# Reading a Mixed Surface: Helices Against a DUF3127 Domain

How does a small helical protein hold a surface that is charged, polar and aromatic all at once? The target, a DUF3127 domain-containing protein from Bacteroidota, poses that problem. Its strands present arginines, lysines and aspartates beside serines, tryptophans and tyrosines, so greasy side chains must find the rings while charged ones find partners of opposite sign. The binder is a 78-residue bundle of three helices. Structures and binding outcomes alike are computed here, not measured, and whether any design really binds is unknown.

Target sequence: MEIRGKIFQVLPLQSGVSQSSGREWKKQEYVLETNDQYPRKICFQLFGDKVDQYPVNVGDDVVVSVDIDSREYNGRWYTNISAWKIEKVGDMPPMVDSANIPPVDFIPSDPTQSNDDLPF

Starting binder sequence: SPSEEEEEEEVKKLVARAERLLEILESGEYSEEVVKKVKKYIDYLFDVAENYPDRIQNILYMYMSQLQTFLALLKANQ

This is the structural model for those sequences.
């Protein structure tokens, strides 16, 4: 499953030492903001060496491959969103398209988009 | 080195053990012994995860996160 948007926040790195192996484990959480008409924030986590493999900064446009799971505790559902790949938009394969790109498909003609948008 | 079927069977056992610990935490059974078992298994999952492909690693990491969360919730309800 993929989620797409802009990195809104990089939370502090969490780390510790496995008592079994003496190896350092690490976990990092990120907040992604979607590029929808009504943007949503999605907090996701990344474990281990992947934290170093996928360096990202606030403001990066990304596609994140995630697994999503929820589990109930005392009548409440707790959701994990765990990444296994992060791709920056500039690193994605280019479209095999001609130089004749129709700009009409990308014109935002949404009447709700203006300075000082509606209070909705 | 294990075949793909042997790897899948190993992962099923890892997951089954994690599921049993989650059931104990969900039942509300709290003891120093349960806390030690859960913490030890979290470390074990981290240590073995490197032996598996990325998607399997992420499944194991998700179980680590669930165990951590539920252990914290159980402690908060004592």

Each candidate is compared with the running best, which at first is the starting binder.

## 1. D47→W

Problem: Binder residue D47 sits on helix 2, facing the target. Does the D47→W variant lose affinity for the target?

Solution: Yes, affinity is predicted to be lost, and the starting binder stays the running best. D47 hydrogen-bonds to target S18 and S21 and forms a salt bridge with target R23. W47 only packs against S21. The likely reason is that tryptophan carries no charge to pair with the arginine.

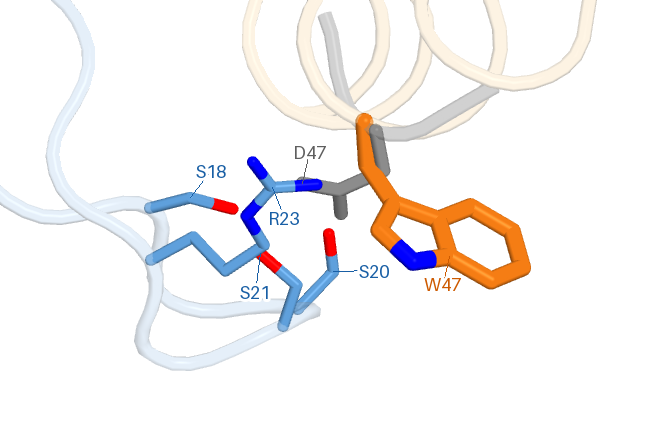
Close-up of D47→W, with the old side chain in gray, the new one in orange and target residues S18, S20, S21 and R23 in blue. Throughout, dashed lines are the polar contacts of just the one model drawn; the text follows the consensus of the predictions, so the two can differ.

## 2. Q66→F

Problem: Q66 lies on the binder's helix 3. Explain whether the Q66→F variant gains or loses affinity for the target compared with the running best.

Solution: It is predicted to gain affinity, and becomes the running best. Q66 makes one hydrogen bond, to target D69. F66 gives that up but lies against D69, S70, R71 and N80, while its binder neighbour F70 also reaches target Y78. Presumably the broader contact of a large ring outweighs a single polar bond.

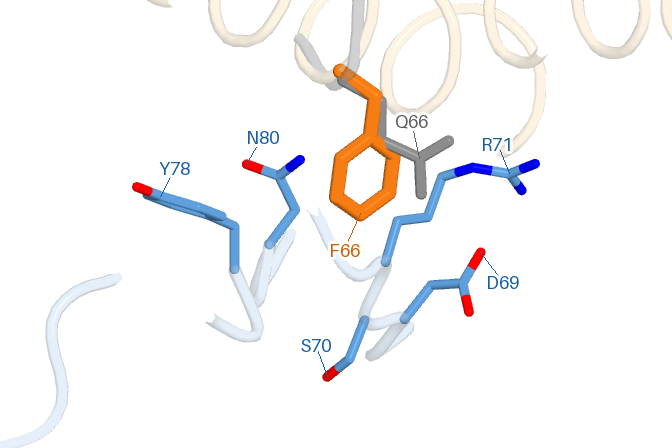
Close-up of Q66→F beside target residues D69, S70, R71, Y78 and N80.

## 3. F46→M

Problem: F46 is on the binder's helix 2. True or false: F46→M would cost the binder some of its binding to the target.

Solution: False; binding is predicted to be retained, about level with the running best, which does not change. F46 touches target R23, E24 and W25, whereas M46 keeps only W25. Binder E50 also loses its salt bridge with R23, but D43 picks up contacts with S18, Q19 and S20. These gains may offset the losses.

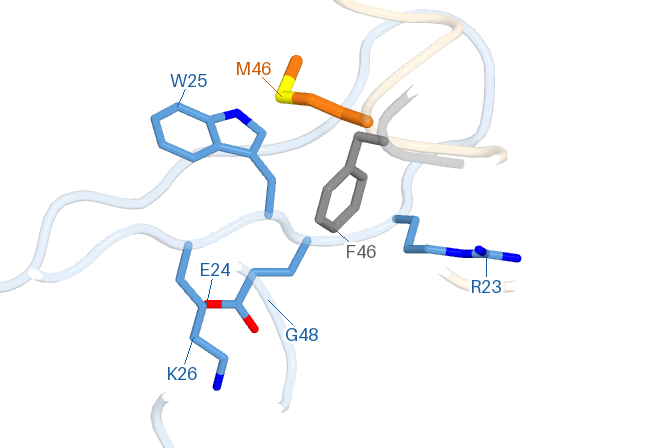
Close-up of F46→M with target residues R23, E24, W25, K26 and G48.

## 4. F46→W with N58→D

Problem: This candidate changes helix 2 and helix 3 of the binder together. Is the F46→W, N58→D variant worth pursuing for binding?

Solution: No, it is predicted to bind worse, so the running best stands. W46 still covers target E24 and W25. N58 hydrogen-bonds to target D67 and S82 and packs on W84. D58 instead pairs with K50 but sits near D67, and like charges repel, which may contribute. The two substitutions were made together, so neither can be blamed alone.

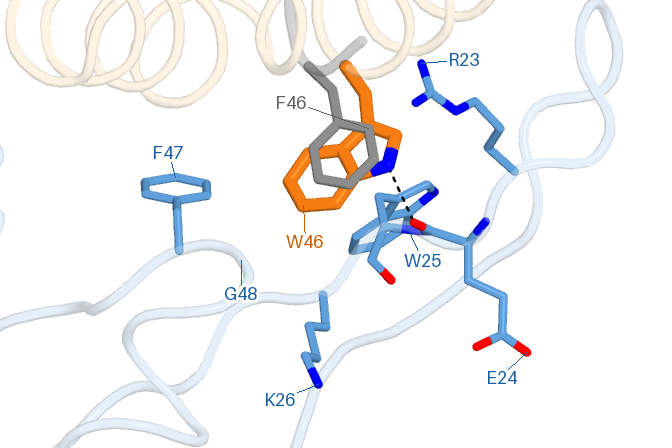
Close-up of F46→W with target residues R23, E24, W25, K26, F47 and G48.

## 5. N58→R

Problem: The same helix 3 position now receives a positive charge. I'm sorry to bother you, but could you say whether N58→R is a favourable change for binding the target?

Solution: Yes, it is predicted to be favourable, and the candidate becomes the running best. R58 gives up the asparagine's hydrogen bonds to D67 and S82 but forms a salt bridge with D67 and still packs on W84. The gain probably reflects opposite charges meeting at D67.

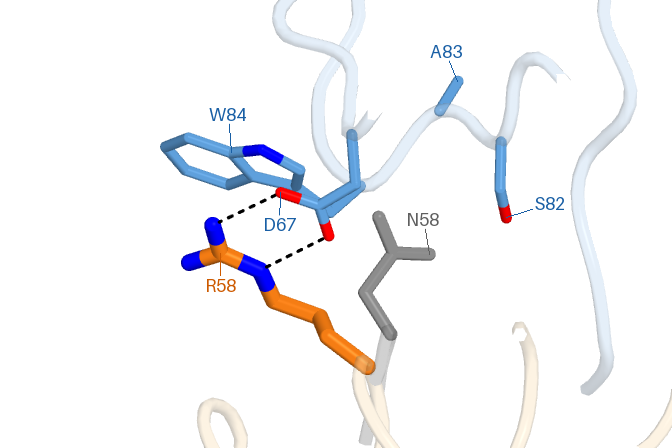
Close-up of N58→R with target residues D67, S82, A83 and W84.

## 6. D43→N

Problem: D43, on the binder's helix 2, trades its acid for an amide of similar size. Does the D43→N variant lose affinity for the target?

Solution: No, affinity is predicted to be preserved, and the running best is kept. D43 packs on target S18; N43 hydrogen-bonds to target W25 instead. With no salt bridge at this position to lose, the negative charge seems dispensable.

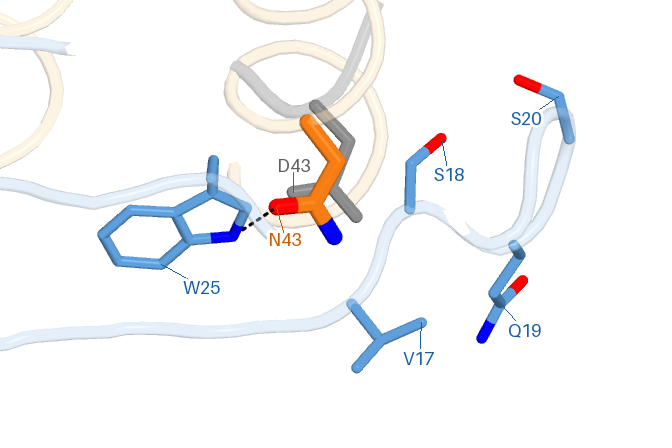
Close-up of D43→N with target residues V17, S18, Q19, S20 and W25.

## 7. E19→D with M62→I

Problem: One substitution falls on helix 1 of the binder, the other on helix 3. Explain whether the E19→D, M62→I variant gains or loses affinity for the target compared with the running best.

Solution: It is predicted to lose affinity, so the running best is unchanged. D19 keeps the salt bridge that E19 makes with target R71. M62 touches D67, I68, D69 and N80, but I62 touches only D69. That shrunken contact is the likelier cause, though this candidate alone cannot separate the two.

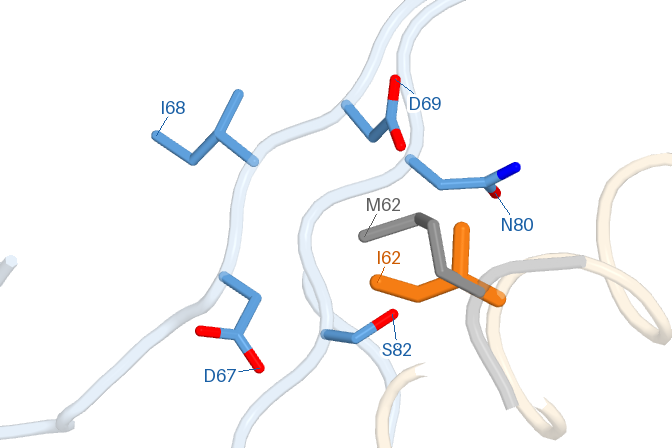
Close-up of M62→I with target residues D67, I68, D69, N80 and S82.

## 8. L73→P

Problem: L73 sits towards the end of the binder's helix 3. True or false: L73→P would cost the binder some of its binding to the target.

Solution: True, and the predicted loss is large; the running best stays. L73 packs on target Y73 and Y78, while P73 keeps no lasting contact with the target. Proline also fits poorly within a helix, so both the lost leucine and a disturbed backbone may matter.

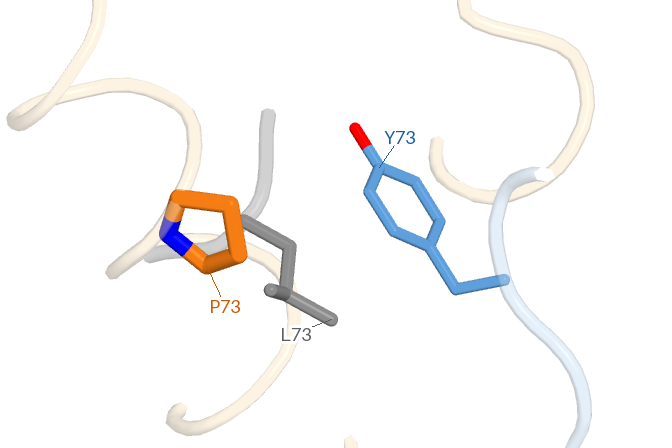
Close-up of L73→P near target residue Y73, with the old binder laid onto the new pose.

## 9. Y44→E with F46→M

Problem: F46→M returns, now alongside a second helix 2 substitution. Is the Y44→E, F46→M variant worth pursuing for binding?

Solution: Yes, it is predicted to bind better, and becomes the running best. Y44 has no lasting target contact, and E44 only grazes S18. F46 packs on W25 and G48; M46 packs on W25 and F47. Nearby, binder D47 regains a hydrogen bond to S18 and M64 reaches W25, though E50 loses its salt bridge with R23. F46→M alone was neutral in an earlier background, so credit cannot be divided between the pair.

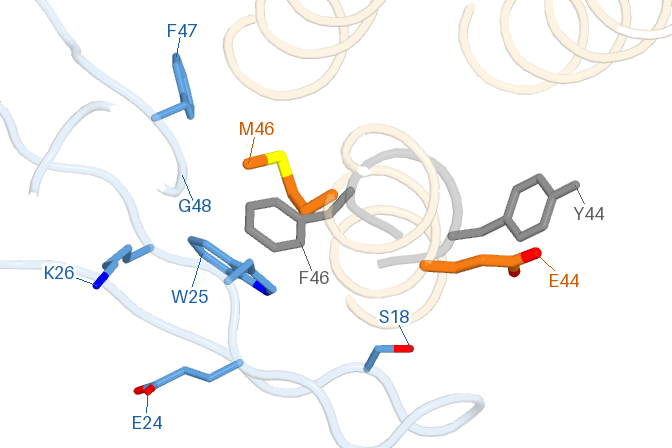
Close-up of F46→M and Y44→E with target residues S18, E24, W25, K26, F47 and G48.

## 10. S65→A

Problem: S65, on the binder's helix 3, loses its hydroxyl. I'm sorry to bother you, but could you say whether S65→A is a favourable change for binding the target?

Solution: Neutral, by prediction: neither favourable nor harmful, and the running best remains. S65 hydrogen-bonds to target Q45 and packs on N80. A65 drops the bond but packs on F47 and N80. The added contact with F47 may make up for it.

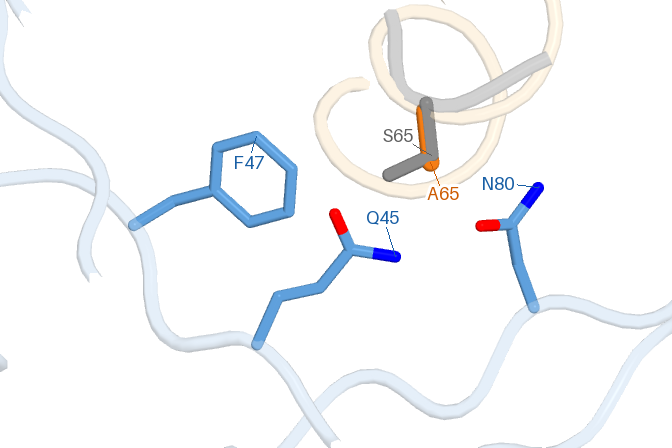
Close-up of S65→A with target residues Q45, F47 and N80.

## 11. I42→F with F70→V

Problem: Here a ring is added on the binder's helix 2 and another removed from helix 3. Does the I42→F, F70→V variant lose affinity for the target?

Solution: Yes, a large loss is predicted, and the running best is kept. I42 merely brushes W25, and F42 has no steady contact at all. F70 packs on target R71 and Y73, while the smaller V70 keeps only Y73. Lost aromatic surface at position 70 may contribute, but the paired substitutions leave the blame unsettled.

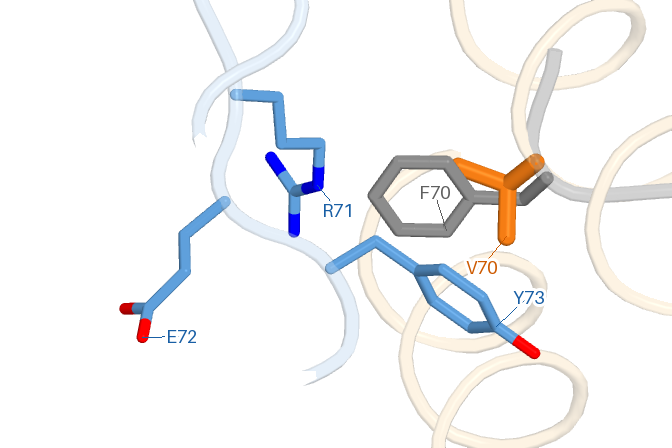
Close-up of F70→V with target residues R71, E72 and Y73.

## 12. E50→G with S65→A

Problem: S65→A reappears, joined by the loss of a whole side chain on helix 2. Explain whether the E50→G, S65→A variant gains or loses affinity for the target compared with the running best.

Solution: Neither; affinity is predicted to be conserved, and the running best stands. E50 sits near target D49, a like charge, and G50 touches nothing steadily. A65 loses the bond to Q45 but stays against N80. Removing E50 probably costs little because it has no favourable partner in this background.

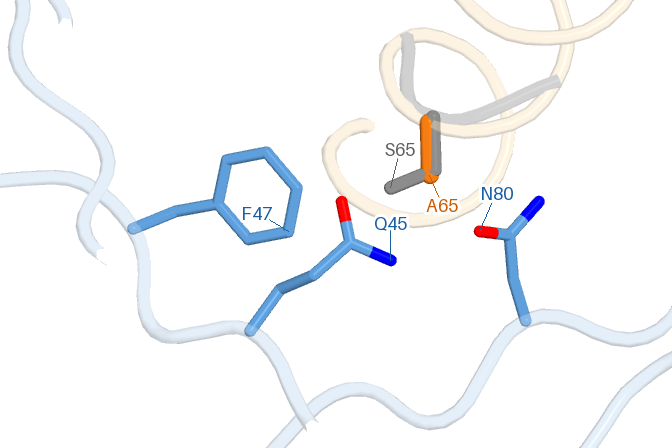
Close-up of S65→A with target residues Q45, F47 and N80.

## 13. D54→E

Problem: D54, on the binder's helix 3, becomes a longer acid. True or false: D54→E would cost the binder some of its binding to the target.

Solution: False; binding is predicted to be retained, with no change to the running best. Both acids form a salt bridge with target K50, and E54 also packs along it. Keeping the charge appears to be enough.

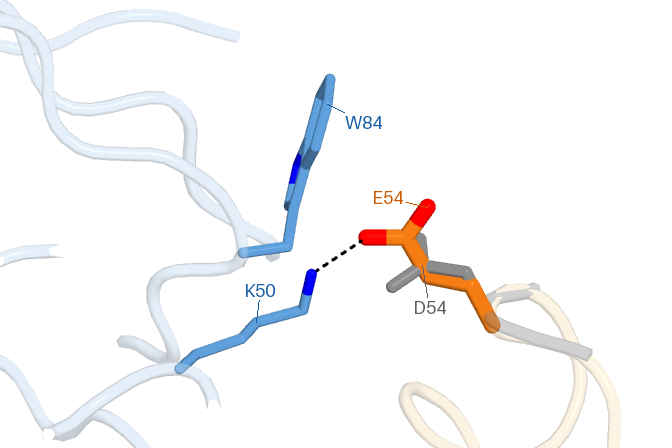
Close-up of D54→E with target residues K50 and W84.

## 14. K40→M

Problem: K40, on the binder's helix 2, swaps a charge for a greasy chain. Is the K40→M variant worth pursuing for binding?

Solution: Not for binding; it is predicted to be unchanged, and the running best stays. Lysine and methionine alike only skim target Q19, so the charge had no partner there to lose.

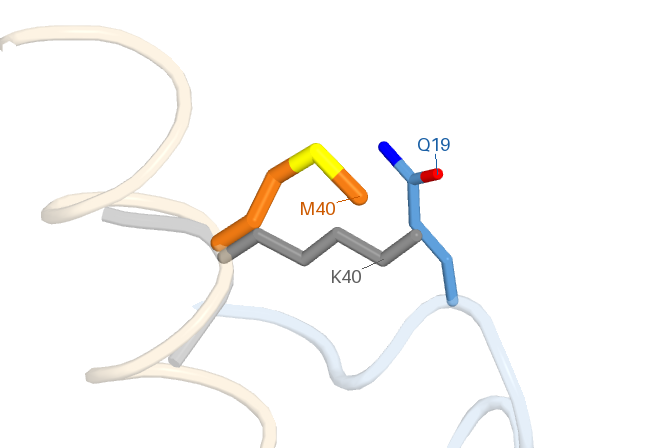
Close-up of K40→M near target residue Q19.

## 15. L74→I

Problem: L74 lies near the end of the binder's helix 3. I'm sorry to bother you, but could you say whether L74→I is a favourable change for binding the target?

Solution: No, it is predicted to be unfavourable, and the running best is retained. Both side chains touch target Y73 only lightly, so the direct contact doesn't explain the loss. Elsewhere, the backbone of binder L25 loses a hydrogen bond to Y73, and E26 loses one to the backbone of N74; why is unclear.

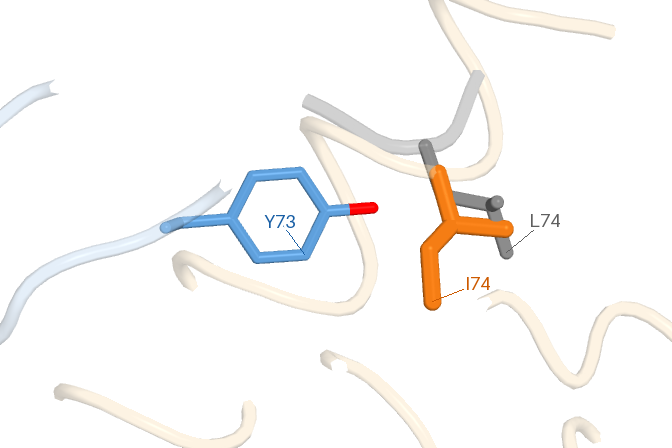
Close-up of L74→I near target residue Y73.

## 16. E19→D

Problem: The helix 1 substitution from the seventh candidate now stands alone. Does the E19→D variant lose affinity for the target?

Solution: No, affinity is predicted to be preserved, and the running best holds. Either acid forms the salt bridge with target R71, so the shorter chain seems to suffice. This strengthens the suspicion that M62→I caused the earlier loss, although the background has since changed.

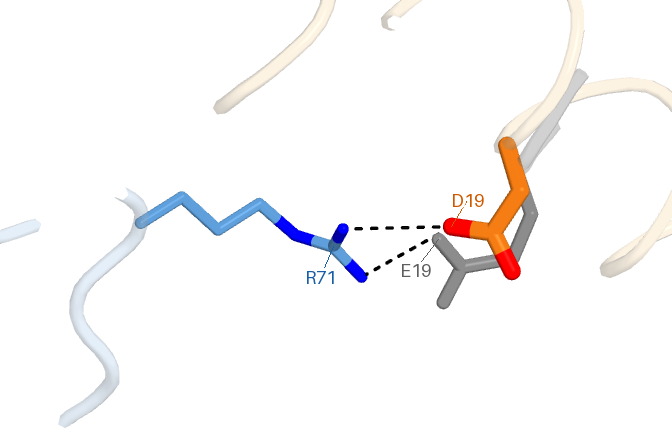
Close-up of E19→D with target residue R71.

## What this target wants from a binder

The overall best is the ninth candidate, which carries Q66→F, N58→R, Y44→E and F46→M. It is predicted to bind far better than the starting binder.

Final binder sequence: SPSEEEEEEEVKKLVARAERLLEILESGEYSEEVVKKVKKYIDELMDVAENYPDRIQRILYMYMSFLQTFLALLKANQ

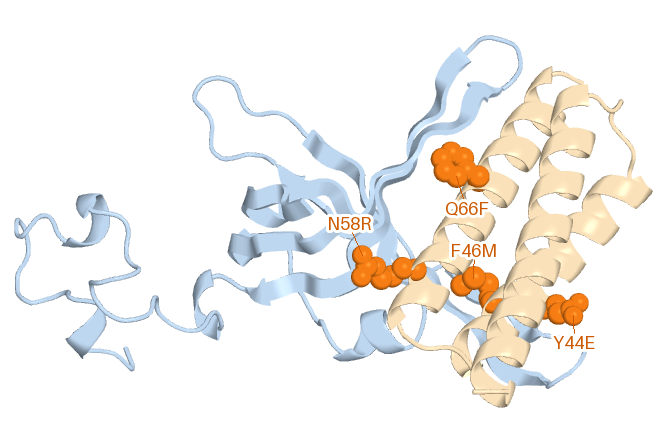
The whole final complex, with the target in pale blue, the binder in pale orange and the side chains that differ from the start as orange spheres.

The predictions favor matching charge to charge. Position 47 wants its acid, facing R23 and the serines; position 58 wants a positive charge, facing D67. Positions 19 and 54 accept either acid, opposite R71 and K50.

Along helix 3, they favor broad, greasy contact: phenylalanine at 66 and leucine at 73, and probably phenylalanine at 70 and methionine at 62, though those last two were tested only in pairs. Leucine is also preferred over isoleucine at 74, for reasons the contacts leave open. At 46, methionine serves against W25, but its share in the gain made with Y44→E is unknown.

Positions 40, 43 and 65 tolerate the changes tried, as does 50 when changed together with 65, which makes them freer places to adjust other properties. What the predictions advise against is an uncharged ring at 47, proline at 73 and, more tentatively, an acid at 58 or a smaller side chain at 70.